# Side-chain replacements in a minibinder against a ParA family protein

The target is a ParA family protein from Eubacteriales: MNIRRNNIMKTICIAGLKGGIGKTTTTTTLAYLLQAEKEKRVLLIDADCQANATMTYDVEPSDDGIADIMSYALKGDTPDIKSHIITTDYGVDIVPSSPGLQVVNGRLQVEKEHSQIDVLKRALSEIENEYDYCIIDCGLQLDITVLNAICASNLVLSPHKIGGFEEQGSDVLDEILIQLSNTDIGENISLRRFVTLFRKNKTMCNFLLATQEKYDSTLMPSYVRESVQVIKNSMMSGPLPYNFKNCIAVKDYRQLLDDVLEVMA

The starting design is a minibinder of 84 residues: MTEEEFLEEAKERFREYAEKAREKLKDDPELLERLERFVDEALSAKTFEQAEAFILKYLDLDNPHMMVLFFIMLIMLLKFRKSQ

In silico complex, binder last:
């Protein structure tokens, strides 16, 4: 056991039940900034069956990742997460995803012999002294894997797109945290939102004010502006700050990261 | 506490959220009817095993409110198991 470390690993779950809100970009960007600019040891868990975070970090999607880890719940065993960790060329270690995760989720819903909500939490406890931060990229559909990610996290961070078509799905995350608040699991889990794809104009500023009124202290002071480099980066390998170090969105993500670290201190 | 007592607490939380879900689904009569059958079957259960079986019969992952209701039963089952 490496006892020279005084911190237990802190886990951030990036969650959003709507596509196109910047979920995967947030995950891959914050993971890279934590490692490259804050000098932290970072584990990224791709828990989205589309495996976009996996591919961003130049790793092939594989069932030898989150899908296999979650399958341990079917037998009641302790997951062996270490054997599923891949070192990337970007200084962030990753547990990859794959389409096979959907099959495992289906099986977990019908298997009742063993606990289905603390699988990932148990897996992470085996490595809590090996990383400073774990960042989990959740899928868009609320399923057993997303519930596991939330239950394993200290912070649920939800990108929130504003502008007349706000999804009611982000309020579902509040309900999950309400239900957890009366358990030991929920004792150390916070929910925070931040505005993404922001364009500075009168209409968007009015929506921002209304969003601040609705969410109050659970809305982060930082927002991330819309940036053409985010779209360009989606057609490239590597996380956004690796390819576009100084674009407007990366500057905003740096501020967001500082605020996230302050919330988690 | 007994299994019955844990299950009754779970049902109270389930009913409370089901009211919120009904409000969110009020303009979709087909989803609302499916929600009501889901709720009625879950509330009729005498054990956690029975409650989860009824829930899984109607669970629709495209409706996140049903997953919240399923989650309520899962966390209460976990609490019951830890108390044994």
């Amino acid at each position: 056991m490496n006892i020279r470390r005084n911190n237990i690993m802190k886990t951030i779950c990036i969650a959003g039940l709507k596509g196109g809100i910047g979920k995967t970009t947030t995950t891959t960007t914050l993971a890279y900034l934590l490692q490259a600019e804050k000098e932290k040891r970072v584990l990224l868990i791709d828990a989205d069956c589309q495996a976009n975070a996996t591919m961003t970090y130049d790793v092939e999607p594989s069932d030898d990742g989150i899908a296999d880890i979650m399958s341990y719940a079917l037998k009641g065993d302790t997951p062996d997460i270490k054997s599923h960790i891949i070192t990337t060329d970007y200084g962030v270690d990753i547990v990859p995803s794959s389409p096979g995760l959907q099959v495992v989720n289906g099986r977990l819903q019908v298997e009742k012999e063993h606990s289905q909500i603390d699988v990932l939490k148990r897996a992470l406890s085996e490595i809590e002294n090996e990383y400073d931060y774990c960042i989990i990229d959740c899928g868009l559909q609320l399923d057993i894997t997303v519930l596991n990610a939330i239950c394993a996290s200290n912070l649920v961070l939800s990108p929130h797109k504003i502008g007349g078509f706000e999804e009611q799905g982000s309020d579902v995350l509040d309900e999950i945290l309400i239900q957890l608040s009366n358990t030991d699991i929920g004792e150390n889990i916070s929910l925070r939102r931040f505005v993404t794809l922001f364009r500075k104009n009168k209409t968007m500023c009015n929506f921002l004010l209304a969003t601040q009124e609705k969410y109050d202290s659970t809305l982060m002071p930082s927002y991330v502006r819309e940036s053409v480099q985010v779209i360009k980066n989606s057609m490239m390998s590597g996380p956004l700050p690796y390819n576009f170090k100084n674009c407007i969105a990366v500057k905003d993500y740096r501020q967001l990261l500082d605020d996230v670290l302050e919330v988690m201190a | 506490m007994t299994e019955e007592e844990f299950l009754e607490e779970a049902k109270e939380r389930f009913r409370e959220y089901a009211e919120k879900a009904r409000e969110k689904l009020k303009d979709d009569p087909e989803l609302l009817e499916r929600l009501e059958r889901f709720v009625d079957e879950a509330l009729s259960a005498k054990t956690f095993e029975q409650a989860e079986a009824f829930i899984l019969k109607y669970l629709d992952l495209d409706n996140p409110h049903m997953m919240v209701l399923f989650f309520i039963m899962l966390i209460m089952l976990l609490k019951f198991r830890k108390s044994q």

The site on the target centers on a hydrophobic patch that includes I117, L142, I144, L147, V172, I176 and L180. Polar side chains surround it: Q109, K112 and Q141 along one border, and D171, E175, Q179 and N182 along another. The binder lays helix 4 across the patch, presenting P64, M67, F71, L74 and L78. From binder helix 1, K20 and K24 form salt bridges with target E175 and D171, respectively, while helix 3 and the loop after it meet target Q109, K112 and Q141.

All structures here are computed rather than measured, so read every effect on binding as a prediction. Each variant is built from, and compared with, the parent sequence, meaning the best design up to that point.

1. K79L replaces a lysine in binder helix 4 that only grazes target N182 and T183. Versus the parent sequence, the variant is probably about as good a binder. The leucine rests against target T183; elsewhere, binder L56 gains contact with target V110 and binder M67 loses contact with target L147. These small shifts may offset one another, and K79 stays.

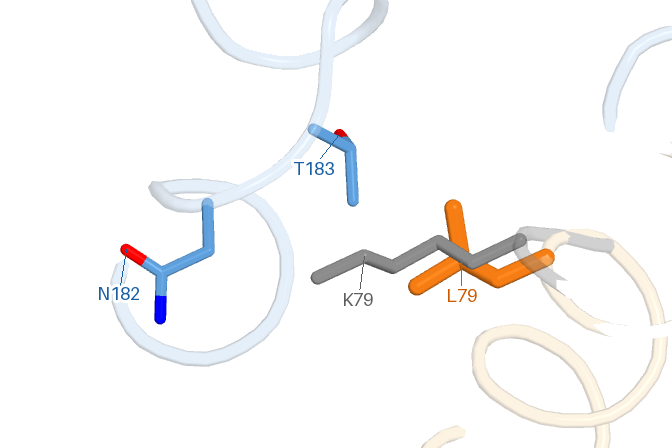
K79L beside target N182 and T183, with the old side chain in gray, the new one in orange and the target residues in blue. The close-ups each come from a single predicted structure, whose polar contacts are dashed; the discussion ignores those that don't recur across predictions.

2. E52L replaces a glutamate in binder helix 3 that lies against target K112. In silico, the variant's affinity improves over the parent sequence. The leucine makes no lasting contact with the target, so the contacts do not explain the gain. Leucine suits helices and might steady the binder's own fold. E52L is carried forward.

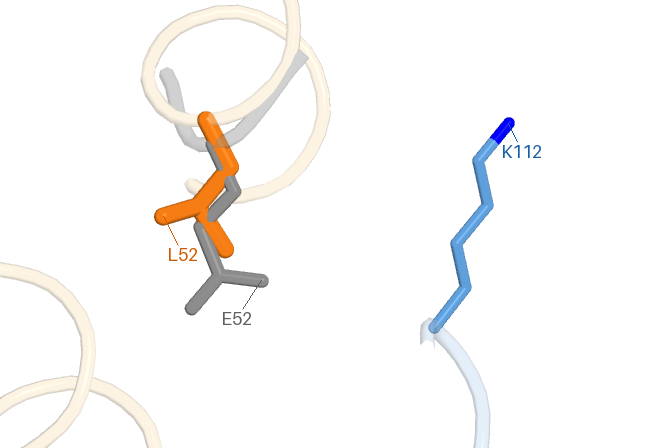
E52L with target K112.

3. R13M + K24E changes binder helix 1, where R13 leans on target N182 and K24 forms a salt bridge with target D171. Of the two designs, the parent sequence is predicted to be the better binder by far. The variant cannot be placed reliably on the target, so its contacts are unknown. A glutamate facing D171 would turn attraction into repulsion, and both replacements remove positive charge near an acidic stretch of the target. Either could contribute, and neither is kept.

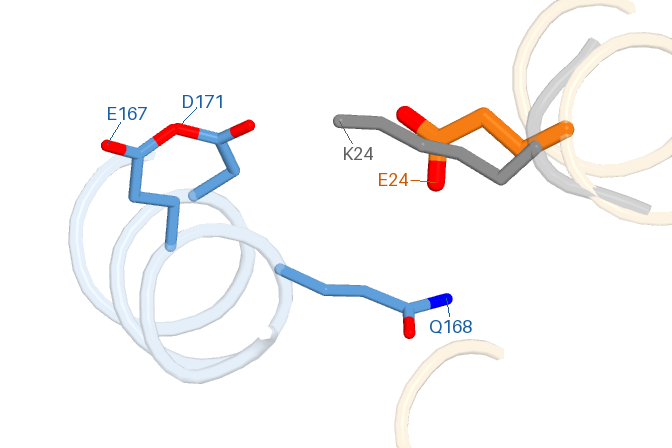
K24E with target E167, Q168 and D171.

4. K82F replaces a lysine near the end of binder helix 4 that brushes target D118. With the parent sequence as the baseline, K82F lowers predicted affinity. The phenylalanine finds no stable partner on the target. Opposite charges attract even without close contact, so the lysine may offer something near D118 that an aromatic ring cannot. K82 is retained.

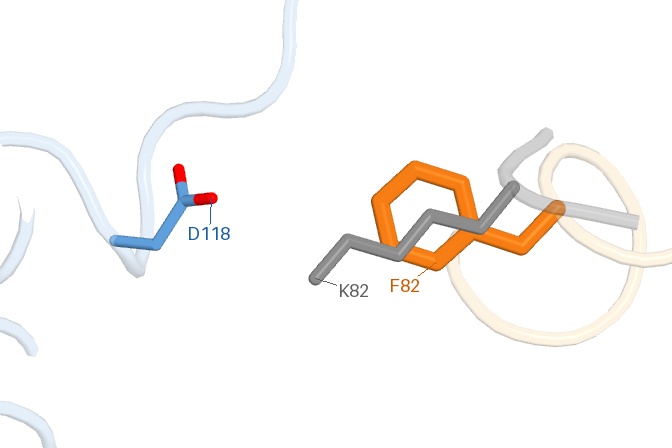
K82F with target D118.

5. L61I + V68E alters a binder loop leucine in slight contact with target Q109 and Q141, along with a helix 4 valine that sits against target E175. In this binder, the pair is expected to reduce binding sharply. No trustworthy bound arrangement emerges. A plausible cause is the new carboxylate next to acidic E175, although isoleucine's branching close to the backbone could also disturb the loop. The parent sequence stands.

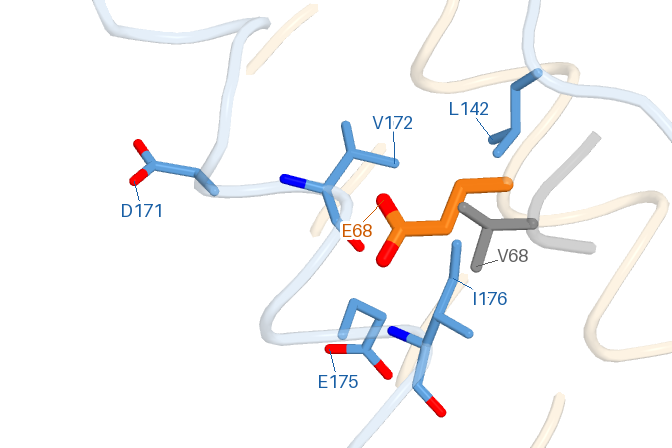
V68E, overlaid on the parent's pose, with target L142, D171, V172, E175 and I176.

6. A53D + L61P changes an alanine in binder helix 3 that has no persistent target contact, and the loop leucine that skims target Q109 and Q141. Versus the parent sequence, this variant is probably the stronger binder. D53 forms a salt bridge with target K112, and the backbone of P61 hydrogen-bonds to target Q141. Proline restricts backbone motion and may hold the loop in a shape suited to that bond, while the aspartate complements a positive charge. This comparison cannot divide the credit, and both replacements join the parent sequence.

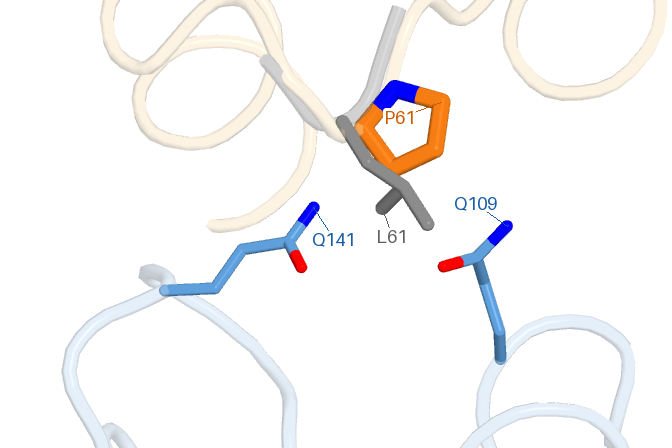
L61P with target Q109 and Q141.

7. L59M replaces a binder loop leucine that rests on target Q109. In silico, affinity is roughly on par with the parent sequence. Methionine keeps the contact with Q109, and binder L78 picks up one with target D118. A flexible, nonpolar side chain of similar volume seems able to do the leucine's job. With no clear advantage to the change, L59 remains.

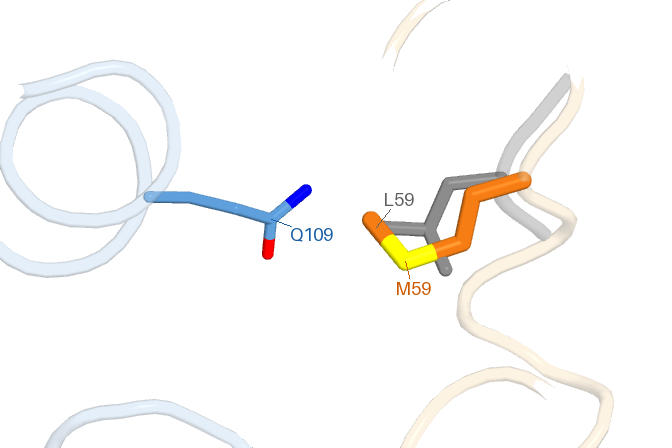
L59M with target Q109.

8. P61Y + V68R replaces the binder proline whose backbone bonds to target Q141 and the valine that meets target E175. Between this variant and the parent sequence, the predictions favor the parent by a wide margin. The variant has no dependable placement on the target. Arginine might seem a good partner for E175, but position 68 also adjoins the hydrophobic patch, and variants carrying either charge there fare badly, which suggests a need for something compact and nonpolar. Both also change position 61, however, so the cause is not isolated. P61 and V68 stay.

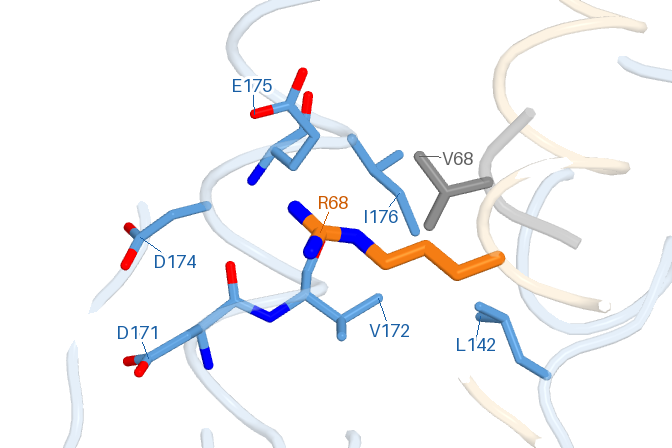
V68R, overlaid on the parent's pose, with target L142, D171, V172, D174, E175 and I176.

9. L74Y replaces a leucine in binder helix 4 that nestles against target Q116 and I117. Taking the parent sequence as the baseline, L74Y lowers computed affinity. The tyrosine keeps both neighbors and adds a hydrogen bond to Q116. Elsewhere, binder H65 gains a hydrogen bond to target E167, while binder I75 parts from target Q179. The larger ring may shift how the helix sits, at a cost that the new hydrogen bonds do not repay. L74 is kept.

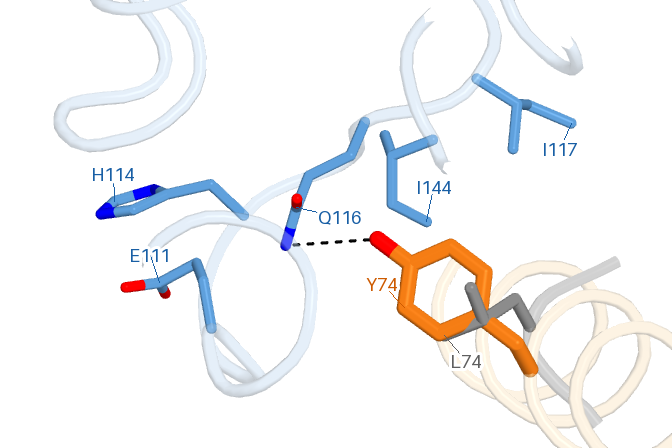
L74Y with target E111, H114, Q116, I117 and I144.

10. M67L + F71V changes binder helix 4, where M67 touches target L142 and F71 lies among target L142, D143, L147 and I176. In this binder, the pair greatly reduces predicted binding. L67 still meets L142, but V71 reaches only L147. Binder L59, D62 and L74 lose their respective contacts with target Q109, Q141 and I117, while binder E49 and R81 come against target K112, and binder P64 against target V172. Shrinking the ring to a valine probably leaves a hollow and lets the binder shift, though M67L may share the responsibility. Neither replacement is adopted.

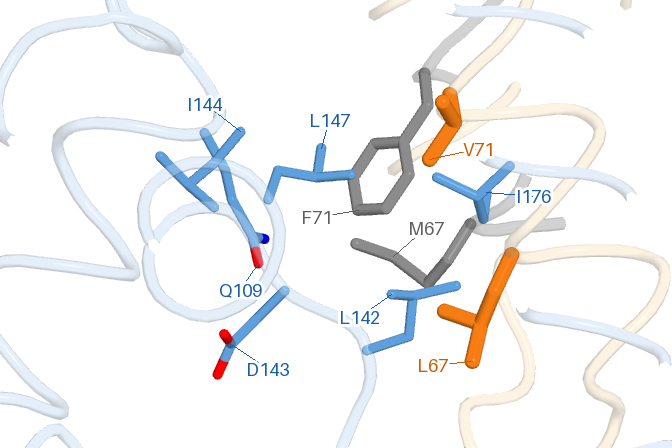
M67L + F71V with target Q109, L142, D143, I144, L147 and I176.

11. Y17Q replaces a tyrosine in binder helix 1 that lies along target E175. In silico, affinity declines relative to the parent sequence. Glutamine still touches E175, and binder P64 gains contact with target V172, so no lost partner accounts for the decline. The broad, rigid ring may cover the glutamate better or help support the binder's fold. Y17 remains.

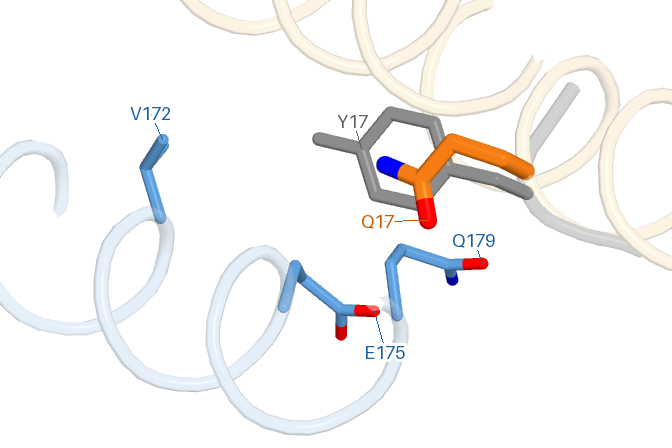
Y17Q with target V172, E175 and Q179.

12. T47S removes a methyl group from a binder loop residue that has no regular contact with the target. Of the variant and the parent sequence, neither is predicted to be the clearly better binder. Serine also stays clear of the target, and a conservative change away from the interface presumably leaves the binding surface as it is. T47 stays.

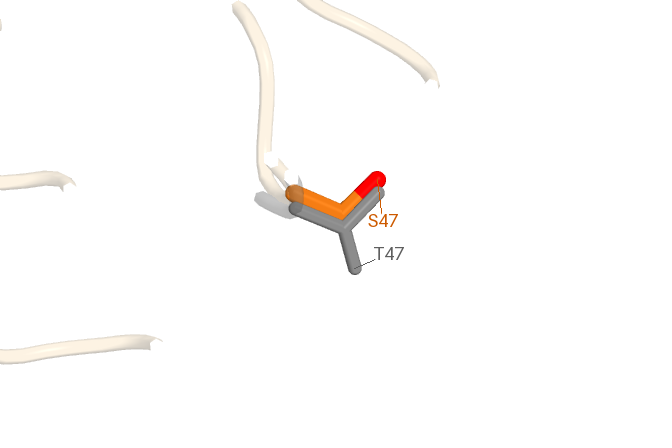
T47S, with no target residue near enough to be drawn.

13. L59F puts an aromatic ring in place of the binder loop leucine that rests on target Q109. Against the parent baseline, L59F lowers predicted affinity by a large amount. The phenylalanine only grazes Q109, and binder K79 loses a hydrogen bond to the backbone of target N182. Binder E49 and P64 gain contacts with target K112 and V172, respectively. Since methionine is tolerated here, the likely problem is shape: a bulky, rigid ring may not fit where an aliphatic chain does. L59 is retained.

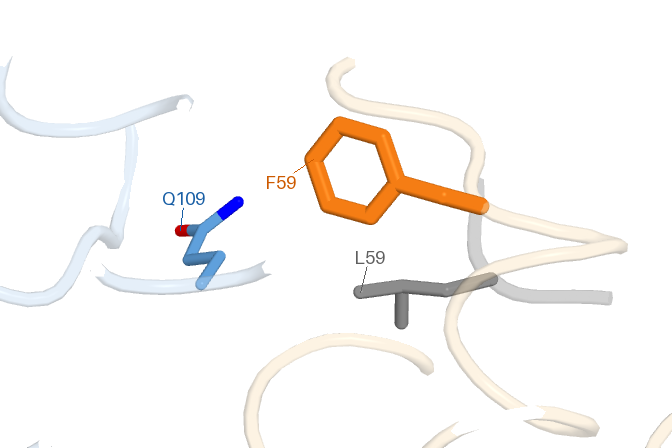
L59F with target Q109.

14. L78D replaces a leucine late in binder helix 4 that sits against target I117. In this binder, L78D is predicted to boost binding. Aspartate keeps the I117 contact and hydrogen-bonds to target S115, although it lies near the like charge of target D118. Binder R81 gains a hydrogen bond to the backbone of target H114, binder K82 moves its salt bridge from target D184 to D118, and binder L74 loses touch with I117. The polar network along this target loop appears to outweigh both the repulsion and the lost packing. L78D is carried forward.

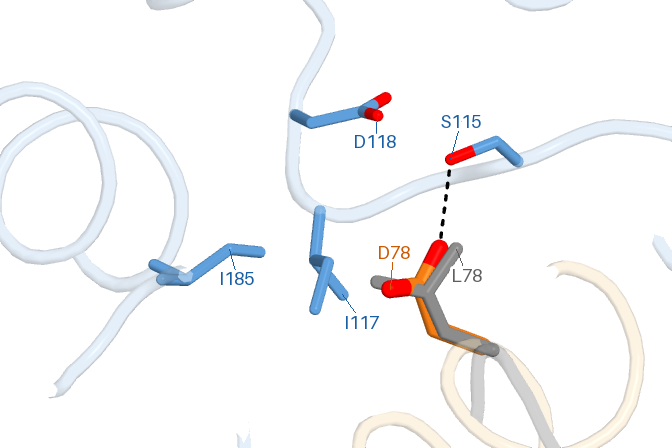
L78D with target S115, I117, D118 and I185.

15. D53Q replaces the binder aspartate that forms a salt bridge with target K112. Versus the parent sequence, the variant is probably about an equally good binder. Glutamine makes only glancing contact with K112. The salt bridge therefore seems to add little, as often happens where water competes for surface charges. This hints that L61P matters more than A53D in variant 6, though the proline is never tested alone. D53 stays.

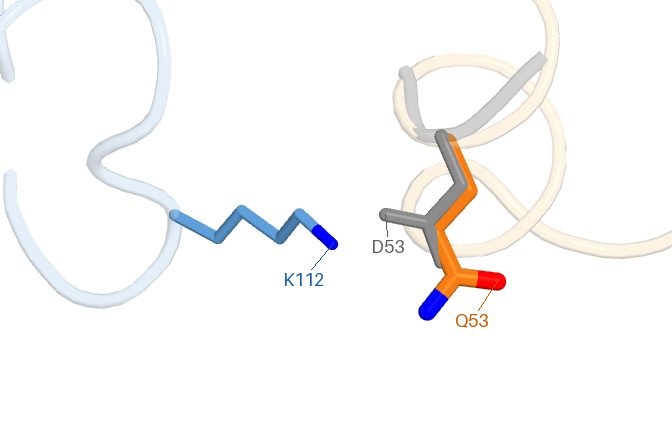
D53Q with target K112.

The best design overall carries E52L + A53D + L61P + L78D and is predicted to bind far better than the starting design, with a confidently modeled interface. Its sequence is: MTEEEFLEEAKERFREYAEKAREKLKDDPELLERLERFVDEALSAKTFEQALDFILKYLDPDNPHMMVLFFIMLIMLDKFRKSQ

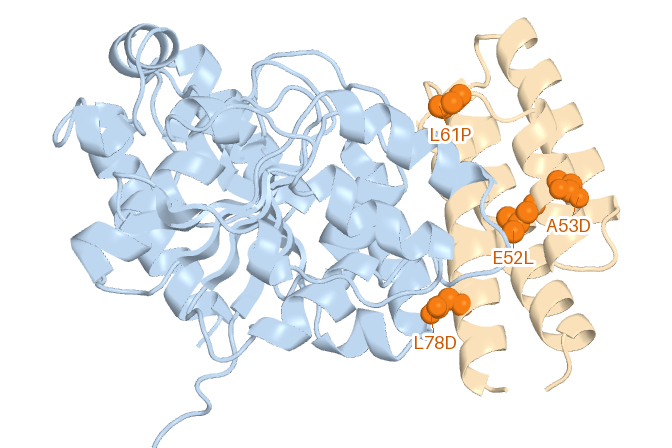
The whole final complex, with the target in pale blue, the binder in pale orange and the side chains that differ from the start as orange spheres.

At the center of this site, the predictions favor closely fitted nonpolar side chains on binder helix 4. F71 spans target L142, D143, L147 and I176, supported by binder M67 on target L142, V68 on V172 and E175, F70 on Q109 and I144, and I75 on Q179 and L180. A large aromatic at binder position 71 and a compact, uncharged residue at 68 look preferable, although that evidence comes from paired replacements. At 74, leucine is favored over tyrosine.

Around that center, the predictions favor chemistry that matches the polar border. Binder helix 1 offers K20 and K24 to target E175 and D171, with the Y17 ring alongside and R13 against target Q179 and N182. At the end of helix 4, binder D78, R81 and K82 engage the target loop from K112 to D118 through hydrogen bonds and a salt bridge. The favored designs also have leucine at binder position 52, leucine or methionine at 59, and proline at 61 together with aspartate or glutamine at 53.

The predictions argue against aromatic replacements at binder positions 59, 74 and 82, and against trading the ring at 17 for glutamine. With less certainty about the individual causes, they also discourage shrinking F71, placing a charge at 68 and stripping positive charge from the face of helix 1 that meets the target.